Tuning a minibinder against a Brevundimonas HIT protein

The target is a HIT domain-containing protein from Brevundimonas, a member of the histidine triad family. Its binding site combines part of a helix, a few strand residues and several loops. The binder is a 68-residue minibinder.

Target sequence: MSGSPSPADWPDAVFRPDPAFEAGSTAAVDWPLCQVRLQRDARFAWLILIPRRPGLVEIEDLTPVERVMLTEETVRAGRVVRAVAQGWGRPIDKLNVAALGNVTRQLHLHVVGRRPDDGLWPDPVWGRGAAVLPAAPLLEQALAVVRAG

Starting binder: MKTKFEEIVEEIKELKKQGKPTTKLRNNDSDLYTLEGAKLVQKAAAELGFKAEYIASDRSYWELRRIK

Predicted starting complex, target first:
Amino acid sequence: MSGSPSPADWPDAVFRPDPAFEAGSTAAVDWPLCQVRLQRDARFAWLILIPRRPGLVEIEDLTPVERVMLTEETVRAGRVVRAVAQGWGRPIDKLNVAALGNVTRQLHLHVVGRRPDDGLWPDPVWGRGAAVLPAAPLLEQALAVVRAG
Amino acid sequence: MKTKFEEIVEEIKELKKQGKPTTKLRNNDSDLYTLEGAKLVQKAAAELGFKAEYIASDRSYWELRRIK
């Protein structure tokens, strides 16, 4: 039998990103573990990493090997966040990394580039201030950097 | 068949029934989170007496604030 399995051949557990991620982020690339999304907020270079395993809620639900993979992909995301911000002429001072999921319960990590002049320093950015939707060229520029990273 | 604008208007009408000065439009349609989609949300909100503000969070949304 030479055909590839289809989703219909996977009866119990298939990775599906929560539809809530579509509110304000764009899927950019899949890394070995995570789907990587770019948040549509021009105030920050902000990635969302979603481990592509079904049924994950907390970091403890990953295997030890997968937790190592997630940490390495978080380090990679930091480099990508810095590259996105550099392309915008806004070099990063600090990274914030958080697994905040009170509303979107599916396990994901935020990786956000921070600057003392970013308008919310030193406070967390989630749910704070008026977010700024990027114009399409700015968004595509950032997506290209994420896809290349 | 309803347009996207008409769907947003109906959703905001339901939220308006809550009678709160501030409420949240939690719609997962990625098209509402573009510059063009924002125009539709802001227009629908204004027709129903709200100012809409885009909030980026764990689950992003449009915050609707009643205009006096």

Every structure and binding effect described here is a computational prediction, not a measurement. Each variant mutates the best binder so far, called the template, and is compared with it.

The first variant combines Y33Q and Y54E. Binder Y33 rests on target A23 and G24, while Y54 lies against target A131 and L133 and hydrogen-bonds to the backbone of target R40. Probably, the pair leaves the binder holding the target far less tightly. No reliable bound pose emerges. Losing two aromatic rings may remove too much packing, though the effects cannot be separated.

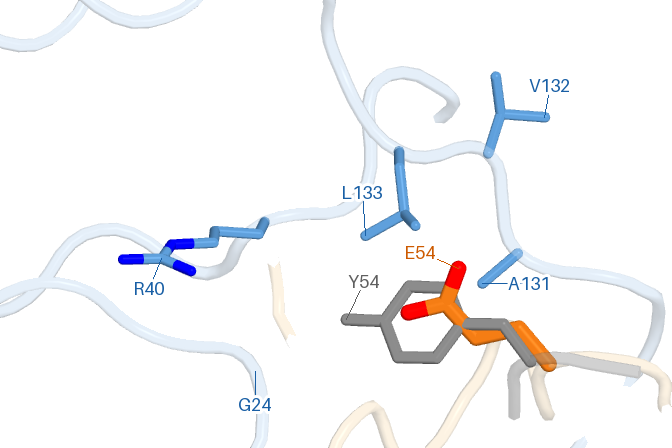
Y54E laid onto the template's pose, with the old side chain gray, the new one orange and target residues including R40, A131 and L133 blue. These views use one predicted model apiece and draw its polar contacts as dashes; the description keeps to bonds found in a majority of the models.

S30N changes a loop serine that touches target E22 and hydrogen-bonds through its backbone to target R40. Predicted binding deteriorates sharply versus the template. The variant cannot be placed with confidence, so no contacts explain why such a modest change costs so much.

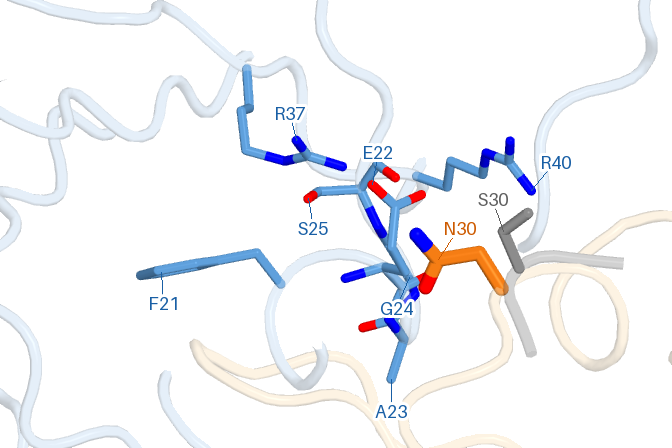
S30N laid onto the template's pose, near target E22 and R40.

L35F and Y54F replace the helix leucine that touches target A135 and the tyrosine that bonds to target R40. Against the target, they make for a much worse predicted binder. There is no dependable pose. Phenylalanine lacks tyrosine's hydrogen-bonding hydroxyl and is bulkier than leucine, and either difference could matter.

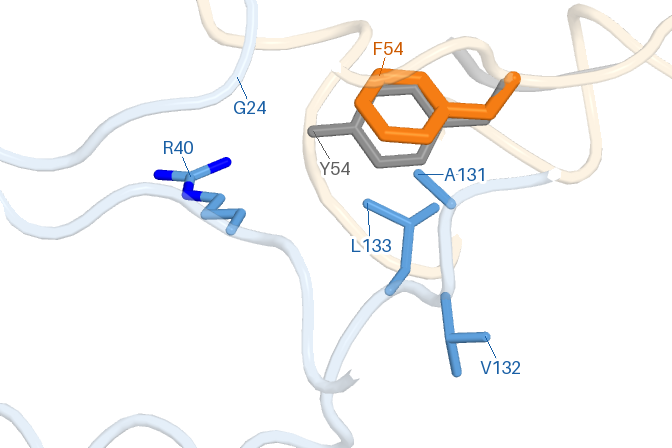
Y54F laid onto the template's pose, near target R40, A131 and L133.

R59F swaps a loop arginine lying against target A20 and V103. The computed verdict is beneficial, and this variant becomes the template. F59 keeps both contacts and adds target A23, and these nonpolar neighbors plausibly prefer an uncharged partner. Binder R26 also reaches target V103, while binder S57 and D58 give up some hydrogen bonds.

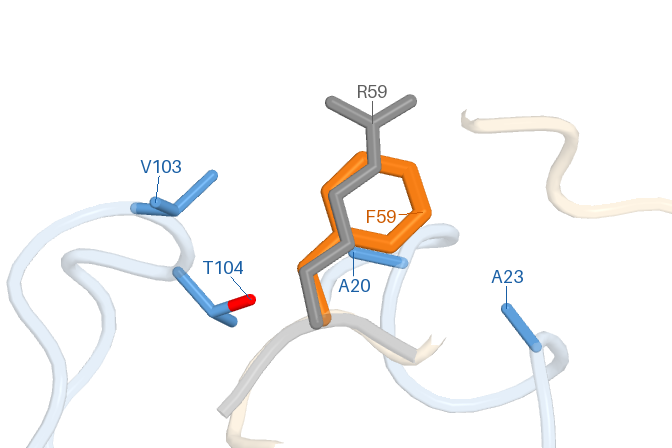
R59F with target A20, A23, V103 and T104.

S57A alters a loop serine whose backbone bonds to target Q39. In the prediction, it looks like neither a better nor a worse binder than the template, and it is not kept. A57 only grazes target Q39, W126 and G127, and the result suggests that the hydroxyl contributes little.

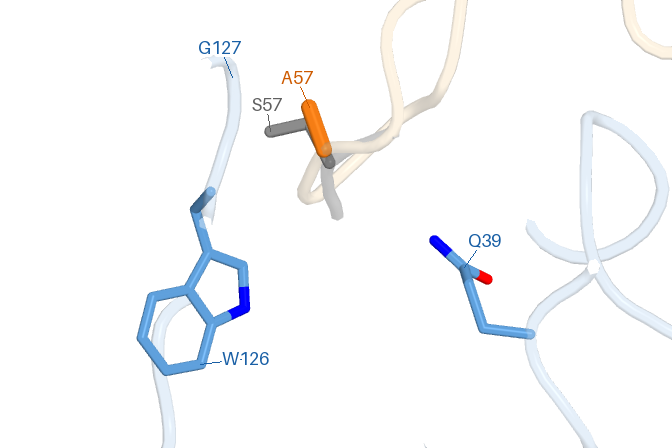
S57A with target Q39, W126 and G127.

R26D and A56D introduce two acids. Binder R26 touches target V103, while A56 nestles against target D41 and W46 and shares a backbone hydrogen bond with target G127. The pair is expected to leave the binder far more weakly bound. No trustworthy pose results. An aspartate beside target D41 could bring both crowding and repulsion, but R26D may share the blame.

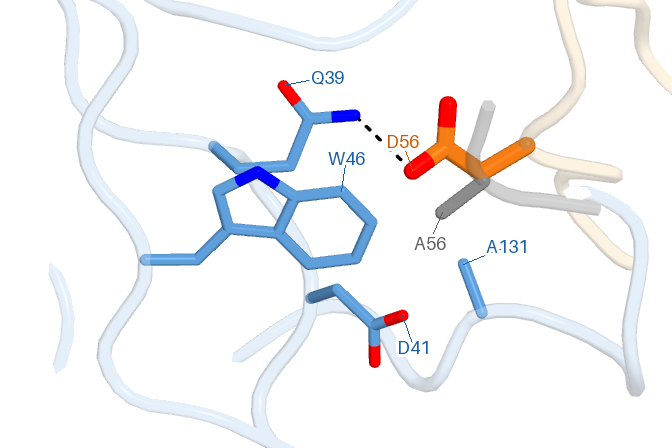
A56D with target Q39, D41, W46 and A131.

Y54A removes the ring that lies against target R40, A131 and L133. Modelled binding falls steeply versus the template. The binder has no convincing placement, which suggests that this tyrosine helps anchor it.

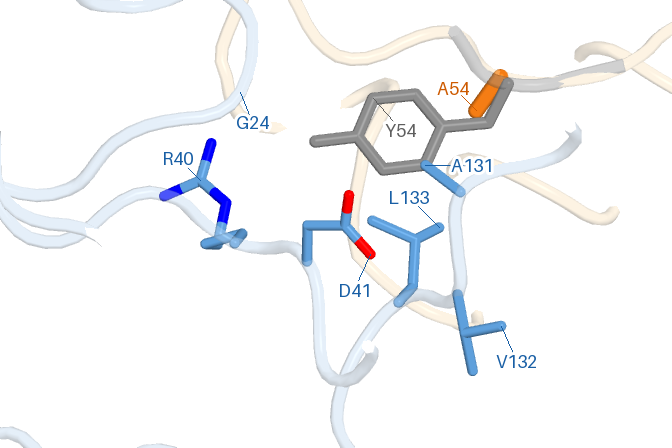
Y54A laid onto the template's pose, near target R40, A131 and L133.

L35Q and F59P change the leucine on target A135 and the phenylalanine on target A20, A23 and V103. Together they make for a better predicted binder, and both enter the template. Q35 spreads across target L133, P134 and A135 and hydrogen-bonds to the L133 backbone, which a leucine side chain cannot do. P59 retains target A20 and V103, and neighboring binder D58 gains hydrogen bonds to target T104, H108 and H110, although a few other contacts lapse. Proline may stiffen the loop that presents D58, but either mutation could drive the gain.

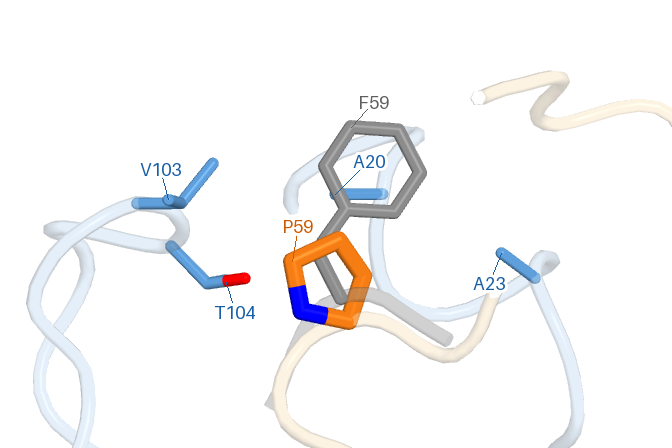
F59P with target A20, A23, V103 and T104.

Y33L and Y54D replace the tyrosine on target A23 and G24 and the one on target R40, A131 and L133. The computed verdict is strongly detrimental. No clear pose is found. Leucine stays hydrophobic, but neither it nor a short, charged aspartate is likely to fill in for a broad ring.

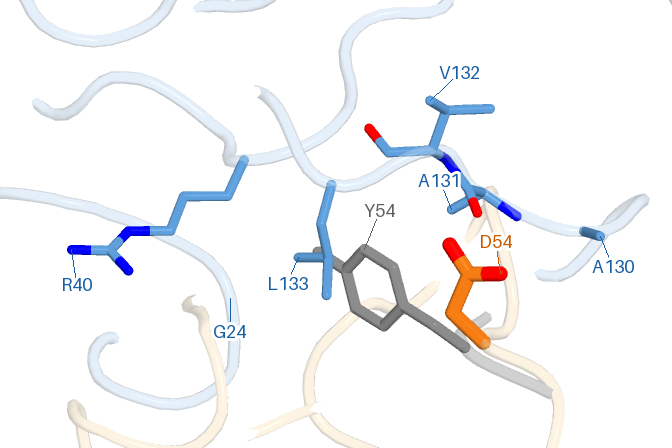
Y54D laid onto the template's pose, near target R40, A131 and L133.

P21K, R26Y, E53V and S57A arrive together. Binder P21 and R26 have no lasting target contact in this template, E53 touches target A130, and S57 skims target Q39, W126 and G127. The variant looks like a better binder in the prediction, and all four mutations are carried forward. Contacts at those positions stay the same, while binder D58 trades its bond to target T104 for one to the backbone of target G101. Valine may suit the strand at position 53, but the contacts do not clearly explain the gain.

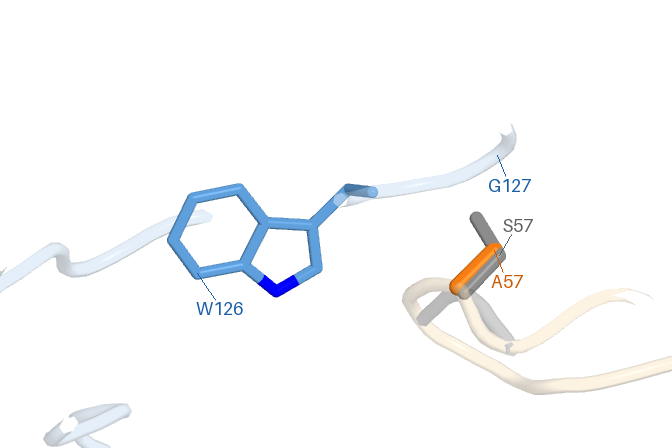
S57A with target W126 and G127.

S30Y enlarges the serine beside target E22. The prediction is that it leaves the binder holding less tightly. Y30 contacts and hydrogen-bonds to target T26 and R40, but binder Q35 loses its packing against target L133 and P134, and binder D58 loses target L100. The ring may win its new contacts by nudging the binder out of place elsewhere.

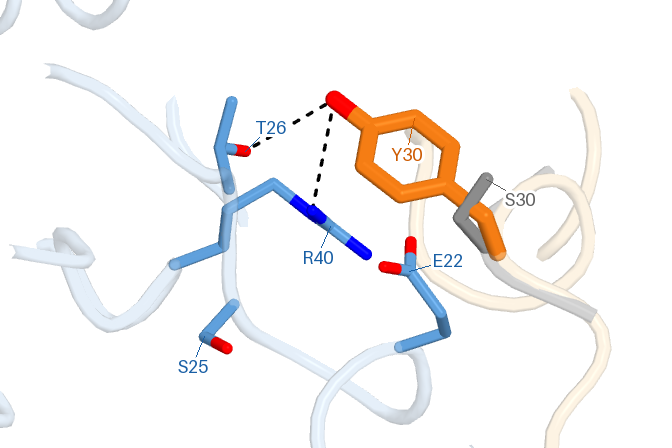
S30Y with target E22, S25, T26 and R40.

D29Q and W62Y change an aspartate that brushes target E22 and a tryptophan resting on target L133. Predicted binding deteriorates versus the template. Q29 has no persistent contact, and Y62 hardly reaches L133. The smaller ring probably covers that leucine less well, though D29Q may also contribute.

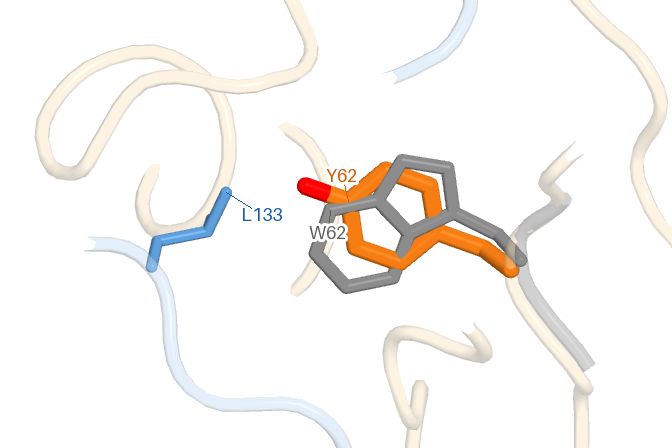
W62Y with target L133.

Q35M and S60D replace two hydrogen-bonding residues, the glutamine bonded to the backbone of target L133 and the serine bonded to target Q39. They make for a far worse predicted binder. M35 touches L133 but loses the bond, along with target P134 and A135. D60 still bonds to Q39 and now meets target G24, while binder Y33 loses G24 and binder Y54 loses target R40. The disturbance seems to spread to both tyrosines.

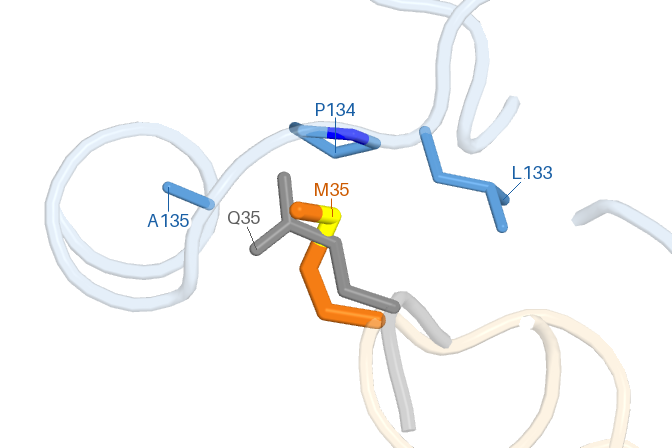
Q35M with target L133, P134 and A135.

Y54A returns on the current template, where the tyrosine still lies against target R40, A131 and L133. The computed verdict is detrimental, though less severely than before. A54 keeps the backbone bond to A131 and touches L133, but loses R40, and binder Q35 no longer packs against L133. The mutations adopted in between may help the binder stay seated without the ring.

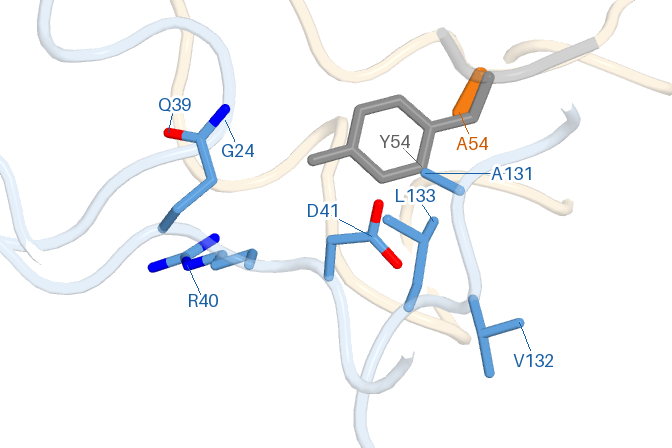
Y54A with target residues including R40, A131 and L133.

Y33F, Q35M, V53L and I55L each roughly preserve size. Binder Y33 sits on target A23 and G24, Q35 on target L133 through A135, V53 on target A130, and I55 on target G127. In the prediction, the variant looks like a much worse binder than the template. With no reliable pose, the cause is unclear. Q35M has now appeared in two large losses, but never alone.

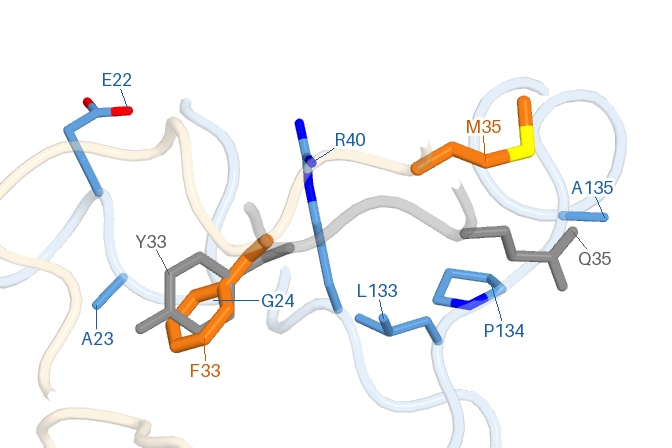
Q35M and Y33F laid onto the template's pose, near target A23, G24, R40, L133 and A135.

N27H, N28Y, Y33R and Q35D rework a loop and the adjoining helix. Binder N27 grazes target A23, N28 touches target P19 and A20, Y33 covers target A23 and G24, and Q35 bonds to target L133. The set is expected to leave the binder much less tightly bound. H27 changes little, and Y28 adds target A23. R33 forms a salt bridge with target E22 but sits near the positive target R40, while D35 only skims target L133 through A136 and binder Y54 loses R40. Repulsion and lost packing plausibly outweigh the salt bridge.

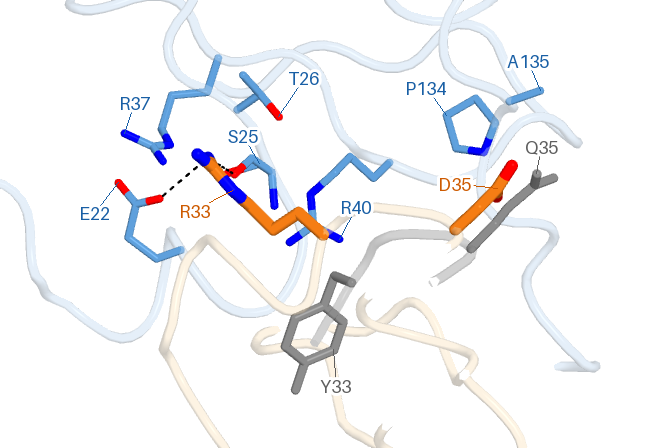
Y33R and Q35D with target residues including E22, R40, P134 and A135.

The best design overall carries P21K, R26Y, L35Q, E53V, S57A and R59P. It is predicted to bind far better than the starting design, with a confidently modelled interface.

Final binder: MKTKFEEIVEEIKELKKQGKKTTKLYNNDSDLYTQEGAKLVQKAAAELGFKAVYIAADPSYWELRRIK

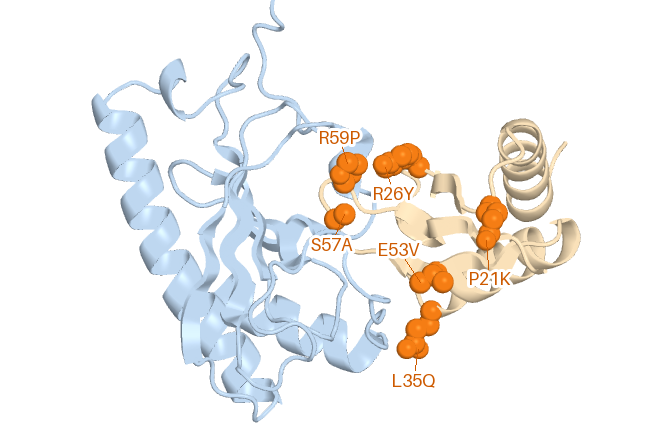
The final complex, with the target pale blue, the binder pale orange and side chains that differ from the start as orange spheres.

The predictions favor a binder that combines close packing with hydrogen bonds to the target's backbone. The clearest preference is tyrosine at binder position 54, spanning target R40, A131 and L133. Position 30 does better with a small serine than with asparagine or tyrosine. Position 59 favors a nonpolar residue against target A20 and V103, beside binder D58, which bonds to target H108 and H110.

Combined mutations give less certain support to tyrosine at 33, glutamine at 35, alanine at 56, serine at 60 and tryptophan at 62. They also suggest avoiding acids at 35, 54, 56 and 60, and positive charge next to target R40. Above all, the predictions discourage adding a local contact at the cost of the binder's existing fit around target R40 and L133.